A binder for this site has to reconcile two kinds of chemistry: greasy valine and leucine side chains on a helix, and nearby loops that present polar groups and exposed backbone. Covering the first must not leave the second buried without partners. The target is 5-formyltetrahydrofolate cyclo-ligase from Candidatus Adlerbacteria, possibly just one domain of it, and the binder is a 63-residue helical miniprotein. Every structure here is predicted, and every binding outcome is inferred from those structures, never measured.

Target: MENSDSRFVKKLLACQIAVGYQPLQDEPSPAFASPSVRFTISPDPFADPVETAKQVSVMFAETSVCLYIPGTAFDKHGTRHGRGSGWYDRFLASVPSRWMRVGLCFENSFSHTPLNRETWDQPVDWICVQKKDGMDYYETKACSL

Starting binder: PSEEELNEDIDELVKIAKEFKPEVPDKPLRDVFREMILEEGMTFEEAKEELLENKRKWEKNAQ

Backbone model:
């Protein structure tokens, strides 16, 4: 049987590096969700997100990257709400579009109804919802509108 | 190849995948490998070689 879990798993098996974030108290650990995480990028008030994106884009040029991304809310269409600084929106706008963006959240941050999306919001390609005894995967096809 | 032989081959592929992507559950892994062999026409050896190449690249980036 072909399903979205199978398609996500194919992409995970082909990723050459997994890039995570430093989790806040209410965020899942990307290392727990993906023990394959080898590099960490997090918002830093002393590091411009666009410059950070340029640096990591050079560092991982010609590399298949799986990028784990936190947020305060996600929906199944790929909408991501952050904490208000816009750091990830600026960062994501400046990294290669071919990188696989994986939103990672707990169940209480996943919205089953559509979230508001502003024109500057950067969507994710997949959402992984961490549950007590497993993970749910949603393929978002972020360009659906 | 018999269904039993296919399952043994897939068991081996799952073990290799778990060595570098332990977070992925067995069921989706088995589904992916069945698709590669039965629907995409890969031999077991071709699927294993692709998987080992992905593993090698992943391990290289760990150092």
């Amino acid at each position: 049987m072909e399903n979205s879990d199978s398609r996500f798993v194919k992409k995970l098996l082909a990723c050459q590096i997994a890039v995570g974030y430093q989790p806040l108290q209410d965020e899942p650990s990307p290392a727990f969700a993906s023990p394959s995480v080898r590099f960490t990028i997090s918002p830093d008030p002393f590091a411009d997100p666009v410059e950070t994106a340029k640096q990591v884009s050079v560092m991982f040029a010609e590399t298949s990257v799986c990028l784990y991304i936190p947020g305060t809310a996600f929906d199944k269409h790929g909408t991501r709400h952050g904490r208000g600084s816009g750091w990830y929106d600026r960062f994501l706008a400046s990294v290669p579009s071919r990188w696989m963006r994986v939103g990672l959240c707990f169940e209480n941050s996943f919205s089953h109804t559509p979230l508001n999306r502003e024109t500057w919001d950067q969507p994710v390609d997949w959402i992984c919802v961490q549950k007590k005894d497993g993970m749910d995967y949603y393929e978002t096809k972020a360009c659906s509108l | 190849p018999s269904e039993e032989e296919l399952n043994e081959d897939i068991d081996e592929l799952v073990k290799i995948a778990k060595e570098f992507k332990p977070e992925v559950p067995d069921k989706p892994l088995r589904d992916v490998f069945r698709e590669m062999i039965l629907e995409e026409g890969m031999t077991f050896e071709e699927a294993k070689e692709e998987l080992l190449e992905n593993k090698r690249k992943w391990e290289k980036n760990a150092q």

Each round edits the baseline, the best design so far, and its edits are discarded unless they improve on it. Edited residues always belong to the binder, and the residues they touch belong to the target.

Round 1 makes E39I and L51V. E39 has no steady contact, while L51, in the third helix, grazes target L13. The variant is expected to be a weaker binder. It has no reliable placement on the target, and such sparse original contacts do not explain why.

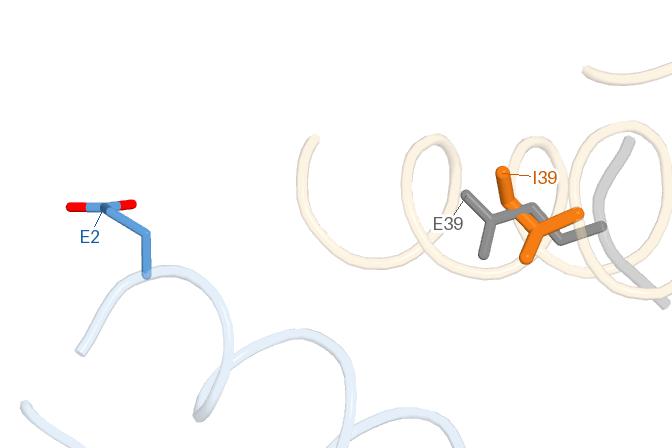
E39I near target E2, with the old side chain gray, the new one orange and target residues blue. Here and below, any dashes link polar atoms that lie close in one sampled model; the text goes by what most predictions agree on, which may be fewer bonds.

Round 2 combines F20I, P25F, D31N and K57R. F20 hydrogen-bonds through its backbone to target S36, P25 brushes Y137, D31 has no partner, and K57 rests on Q16. The calculation strongly disfavors the set. No clear complex emerges; losing a proline may loosen the binder's loop, though any of the edits could be responsible.

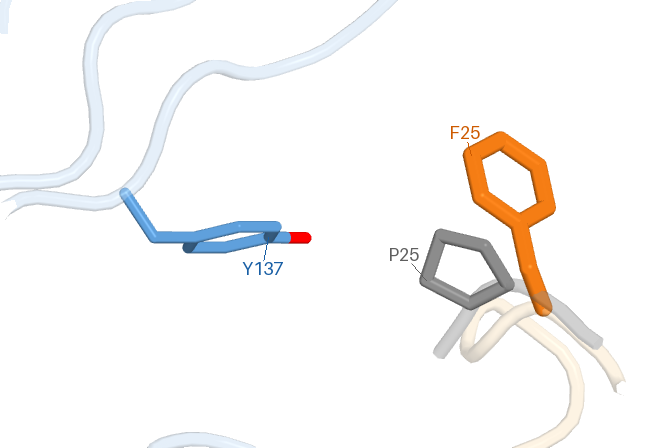
P25F beside target Y137.

Round 3 tries E23N, L29F and K57E. E23 lies along target A33, S34 and P35 and hydrogen-bonds to S34, L29 sits against L13, and K57 against Q16. This design comes out far behind in the prediction. Its docking is uncertain, and with separate parts of the interface altered together, the cause cannot be assigned.

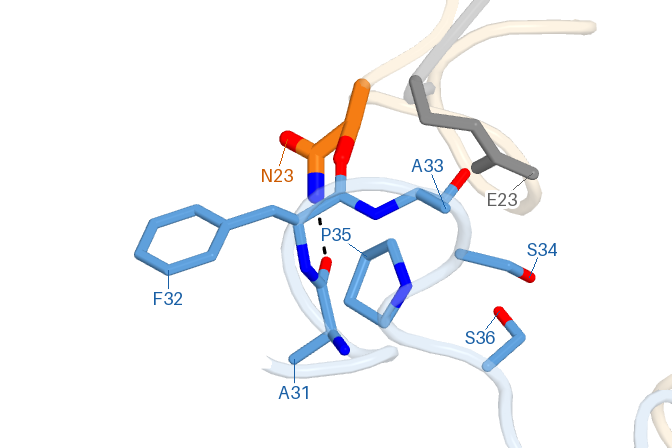
E23N with target residues A31 through S36.

In round 4, L29R, E35L and K57A replace the leucine on target L13, a glutamate close to the like-charged E2, and the lysine on Q16. A much weaker binder is expected. The model finds no dependable pose, plausibly because arginine brings a charge onto a hydrophobic patch.

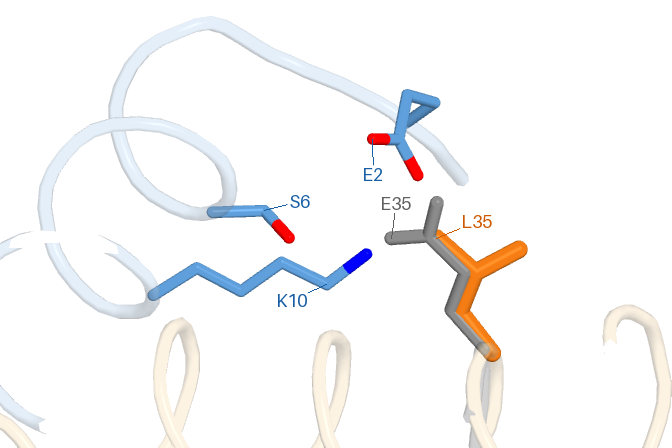
E35L near target E2, S6 and K10, with the designs superimposed.

Round 5 brings E35F, E39Q and L51I. E35 neighbors target E2, E39 has no lasting contact, and L51 just reaches L13. The prediction is essentially level with the baseline, which stays. F35 now leans on E2 and I51 on L13, while Q39 remains free. Binder F33 loses its contact with L13, so gains and losses may cancel.

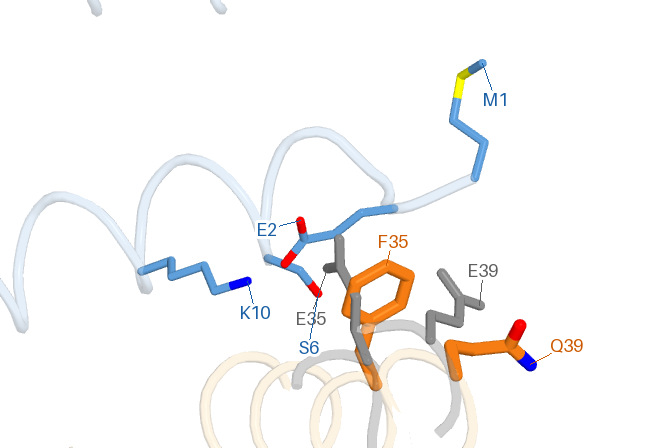
E35F and E39Q with target M1, E2, S6 and K10.

Round 6 makes P22L, E40R and A62R. P22 skims target P35 and S36, E40 forms a salt bridge with K10, and A62 lightly meets R38. The variant falls far behind in the prediction. It has no settled pose, and repulsion is a reasonable suspect, since both arginines are introduced near positive target side chains.

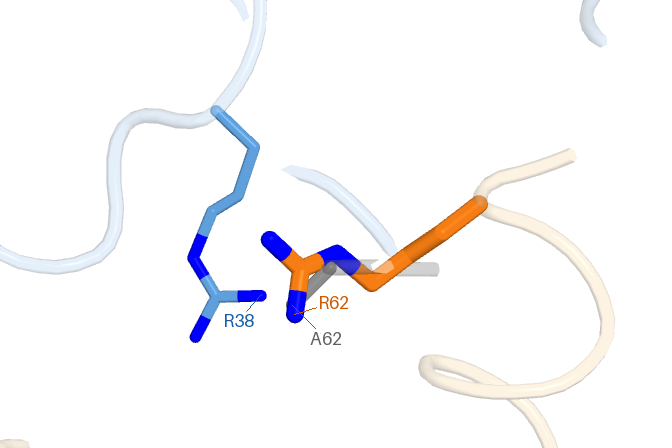
A62R near target R38, with the designs superimposed.

Round 7 pairs N54M with A62W. N54 hydrogen-bonds to the backbone of target L13, and A62 is at the edge of R38. The calculation disfavors the pair. The binder's position is unresolved; methionine cannot replace the amide's hydrogen bond, which may matter, as may the bulk of tryptophan.

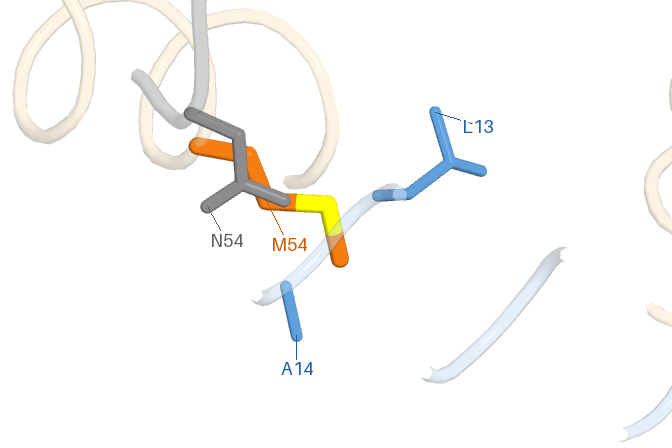
N54M beside target L13 and A14.

Round 8 enlarges two residues that graze target L13, through A17M and L51F. The result is expected to bind more weakly. No trustworthy complex is predicted, perhaps because the larger side chains crowd the space around that leucine.

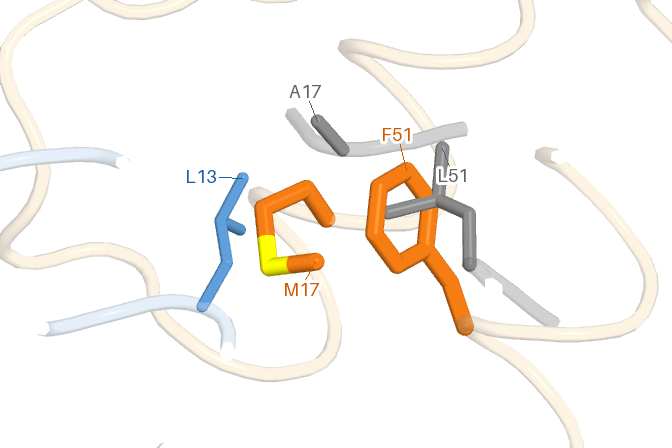
A17M and L51F around target L13.

Round 9 makes K21R and K57F. K21 hydrogen-bonds to the backbone of target L12 and lies against L13, while K57 meets Q16. The pair is heavily disfavored by the calculation. The pose is undetermined. Phenylalanine may be a poor neighbor for glutamine's polar amide, or arginine may fit badly in lysine's place.

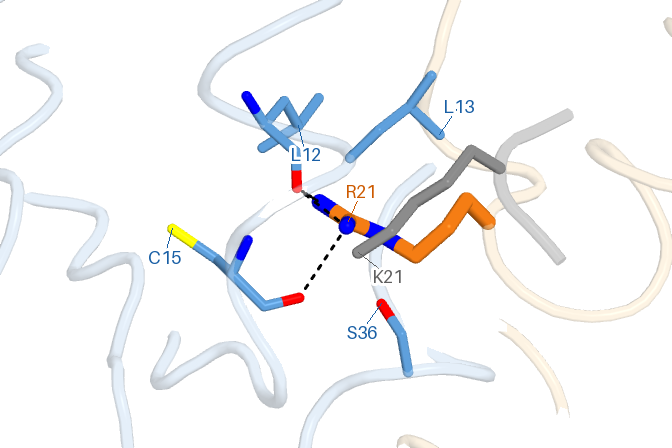
K21R with target L12, L13, C15 and S36.

Round 10 introduces E23V and V32I. E23 holds the target loop around S34, and V32 nestles against S6, V9 and K10. The design comes out well behind in the prediction. It cannot be placed reliably; valine removes a polar group from the loop contact, and isoleucine may overfill a snug spot.

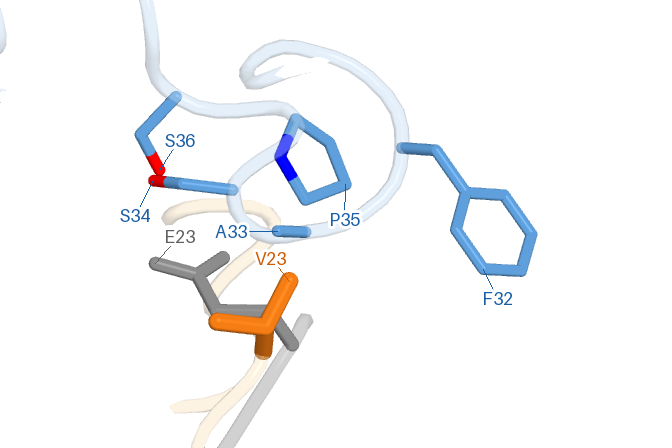
E23V with target residues F32 through S36, with the designs superimposed.

Round 11 makes K21H and E23N, replacing the side chains that hydrogen-bond to the target's L12 backbone and to S34. This variant is expected to be a stronger binder, and it becomes the baseline. H21 only brushes L12 and L13, and N23 only A31, so the contacts do not account for the gain. E23N also appeared in round 3, so it alone does not decide the outcome.

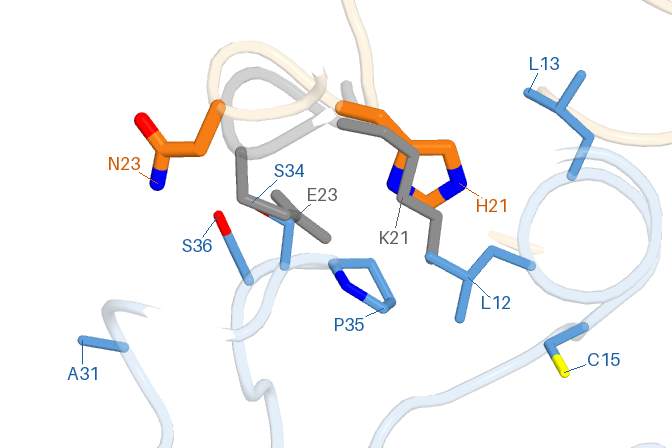
E23N and K21H with target L12, L13, C15, A31 and S34 through S36.

Round 12 combines P28F, F33Y and N54M. P28 sits on target D5 and V9, F33 on L13, and N54 bonds to the L13 backbone. The calculation strongly disfavors them. No firm pose results. Extra bulk or a hydroxyl could disturb the packing on the target helix, and the asparagine's hydrogen bond is again removed.

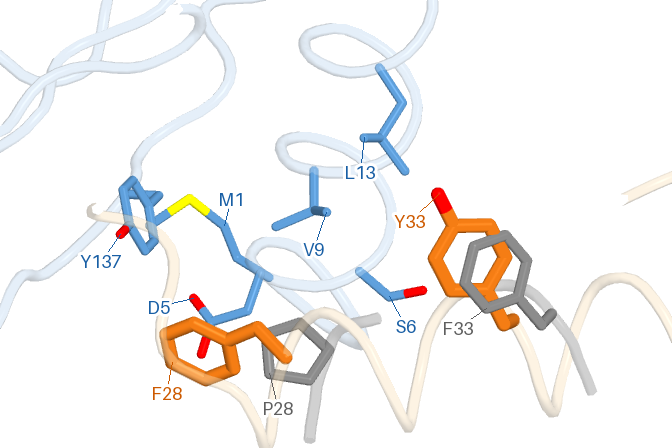
P28F and F33Y with target M1, D5, S6, V9, L13 and Y137.

Round 13 tries E35D and E59L. E35 now skims target K10, and E59 has no steady partner. The design comes out ahead in the prediction, and both edits are kept. D35 still only skims K10 and L59 stays off the target, but binder W58 gains contact with S34. Any benefit is probably indirect, perhaps a shift in how the third helix sits.

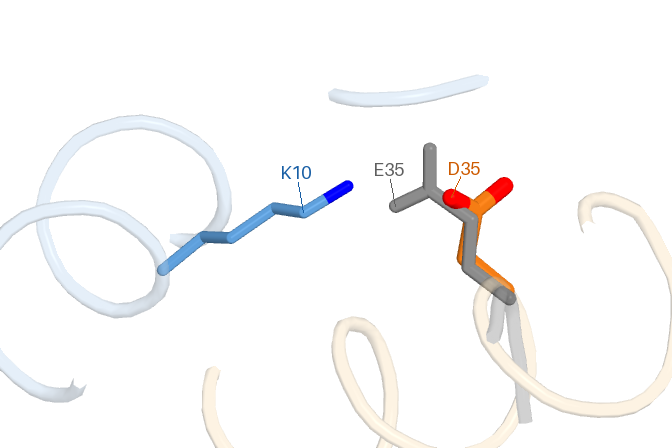
E35D beside target K10.

Round 14 makes L29Y and E40Y. L29 covers target V9 and L13, and E40 pairs with K10. The variant is expected to be a far weaker binder. Its placement is unclear; one tyrosine may push a hydroxyl into the greasy patch, while the other gives up a charge pair.

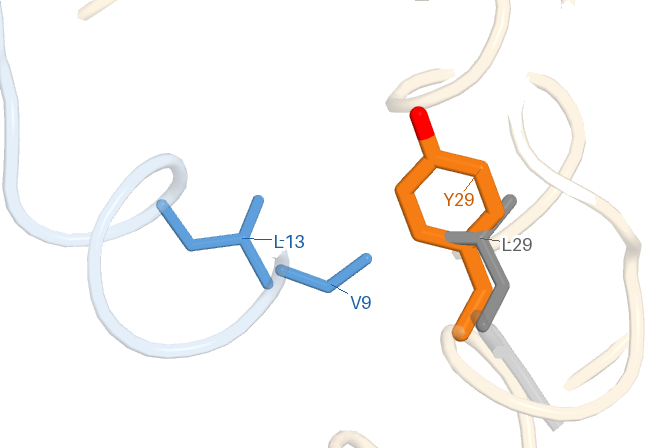
L29Y with target V9 and L13.

Round 15 brings N23G, P28A, L29F and W58R. N23 by now rests on target F32 and bonds to its backbone, P28 touches D5 and V9, and L29 touches V9 and L13. W58 spreads across C15 through A18, S34 and S36. The set lands far behind in the prediction. No convincing complex forms, and losing tryptophan's broad ring is a likely, though unisolated, cause.

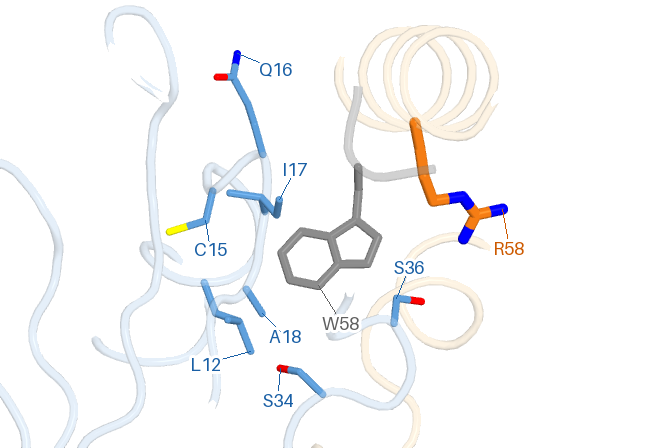
W58R with target L12, C15 through A18, S34 and S36, with the designs superimposed.

Round 16 makes L13M, L29F, K57E and K60E. The binder's own L13 and K60 have no steady contacts, L29 covers target V9 and L13, and K57 lies on Q16. The calculation favors this design, the new baseline. F29 covers the same residues, E57 hydrogen-bonds to Q16, and M13 and E60 stay free. Binder N54 gains a bond to the target's C15 backbone, and binder Q63 a backbone bond to R38. These may outweigh the lost V24–V9, E40–K10 and W58–S34 contacts (binder residue first). L29F and K57E were both in round 3, so their surroundings evidently matter.

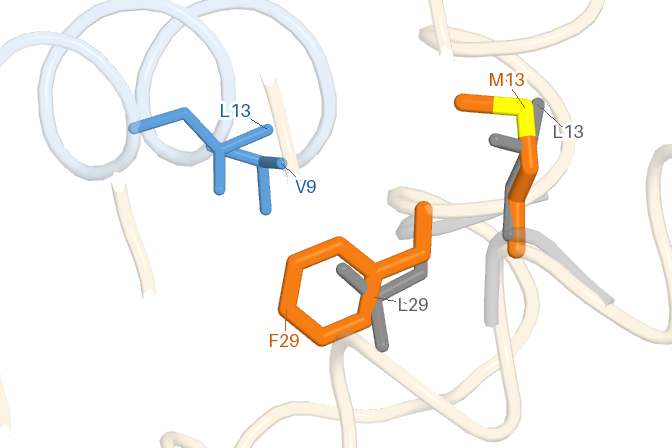
L29F and L13M, shown with target V9 and L13.

Round 17 tries M13L, H21M and D26I. Of the old residues, only H21 contacts the target, at L12. A much weaker binder is expected. M21 reaches target L12, L13 and P35, the other new residues stay free, the E40 salt bridge returns, and binder W58 bonds to the C15 backbone. Yet binder N54, E57 and N61 lose their hydrogen bonds to C15 and Q16, suggesting that added packing cannot replace this network.

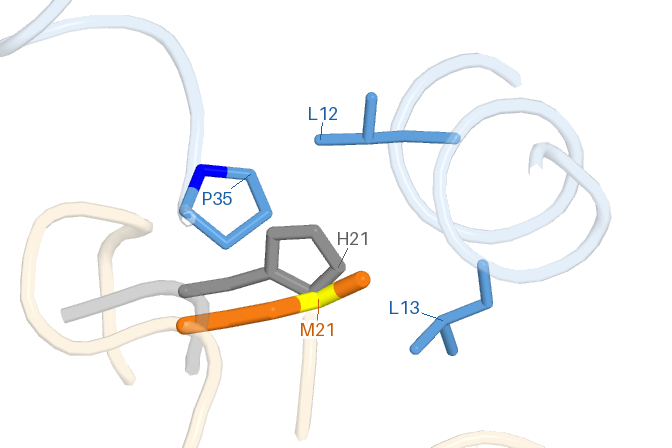
H21M with target L12, L13 and P35.

Round 18 makes P1M, L38E and N61E. P1 and L38 have no stable contacts, while N61 bonds to the target's Q16 backbone, touches I17, and reaches R38 through its own backbone. The variant comes out ahead in the prediction and is adopted. None of the new residues holds the target, but binder E57 gains a backbone bond to R38, E60 settles against R38 in a salt bridge, and W58 reaches L12. Binder A62 and Q63 release S36 and R38. The rearranged grip on the arginine may explain the gain.

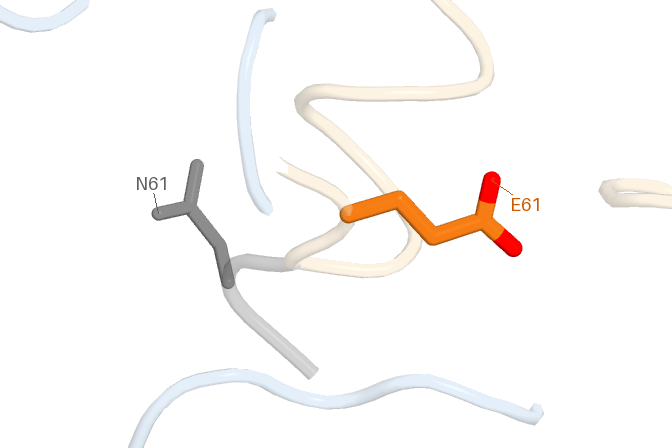
N61E, with the designs superimposed and no target residue near enough to draw.

The best design carries the edits of rounds 11, 13, 16 and 18. It has a confidently modelled interface and is expected to be a far stronger binder than the start.

Final binder: MSEEELNEDIDEMVKIAKEFHPNVPDKPFRDVFRDMIEEEGMTFEEAKEELLENKREWLEEAQ

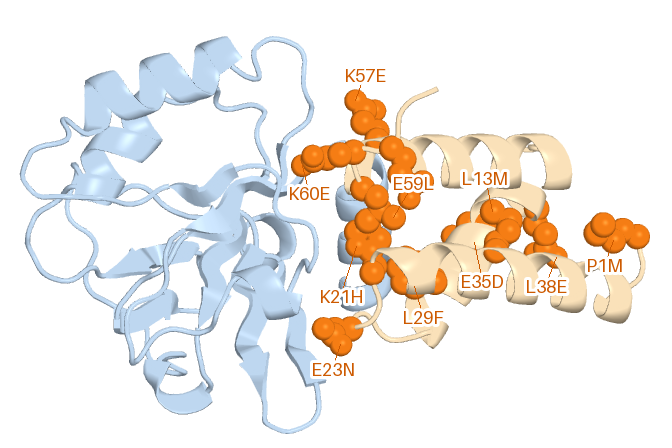
The final complex, with the target pale blue, the binder pale orange and the changed side chains as orange spheres.

The predictions favor a nonpolar face against target V9 and L13, built from compact P28 and V32 and aromatic F29 and F33. They also favor a broad ring at binder position 58, covering target L12 and C15 through A18. Polar side chains surround this core: N54 bonds to the target's C15 backbone, E57 to Q16, and E60 pairs with R38. In the binder's loop, H21 meets target L12, P22 meets P35, and N23 bonds to the F32 backbone.

The calculation disfavors designs with arginine or tyrosine at binder position 29, added bulk at 28 or 32, methionine at 54, or arginine at 58, and those that trade the hydrogen bonds around target C15 and Q16 for packing elsewhere. Because every edit came with others, these preferences describe combinations, and each remains a hypothesis about the single residue.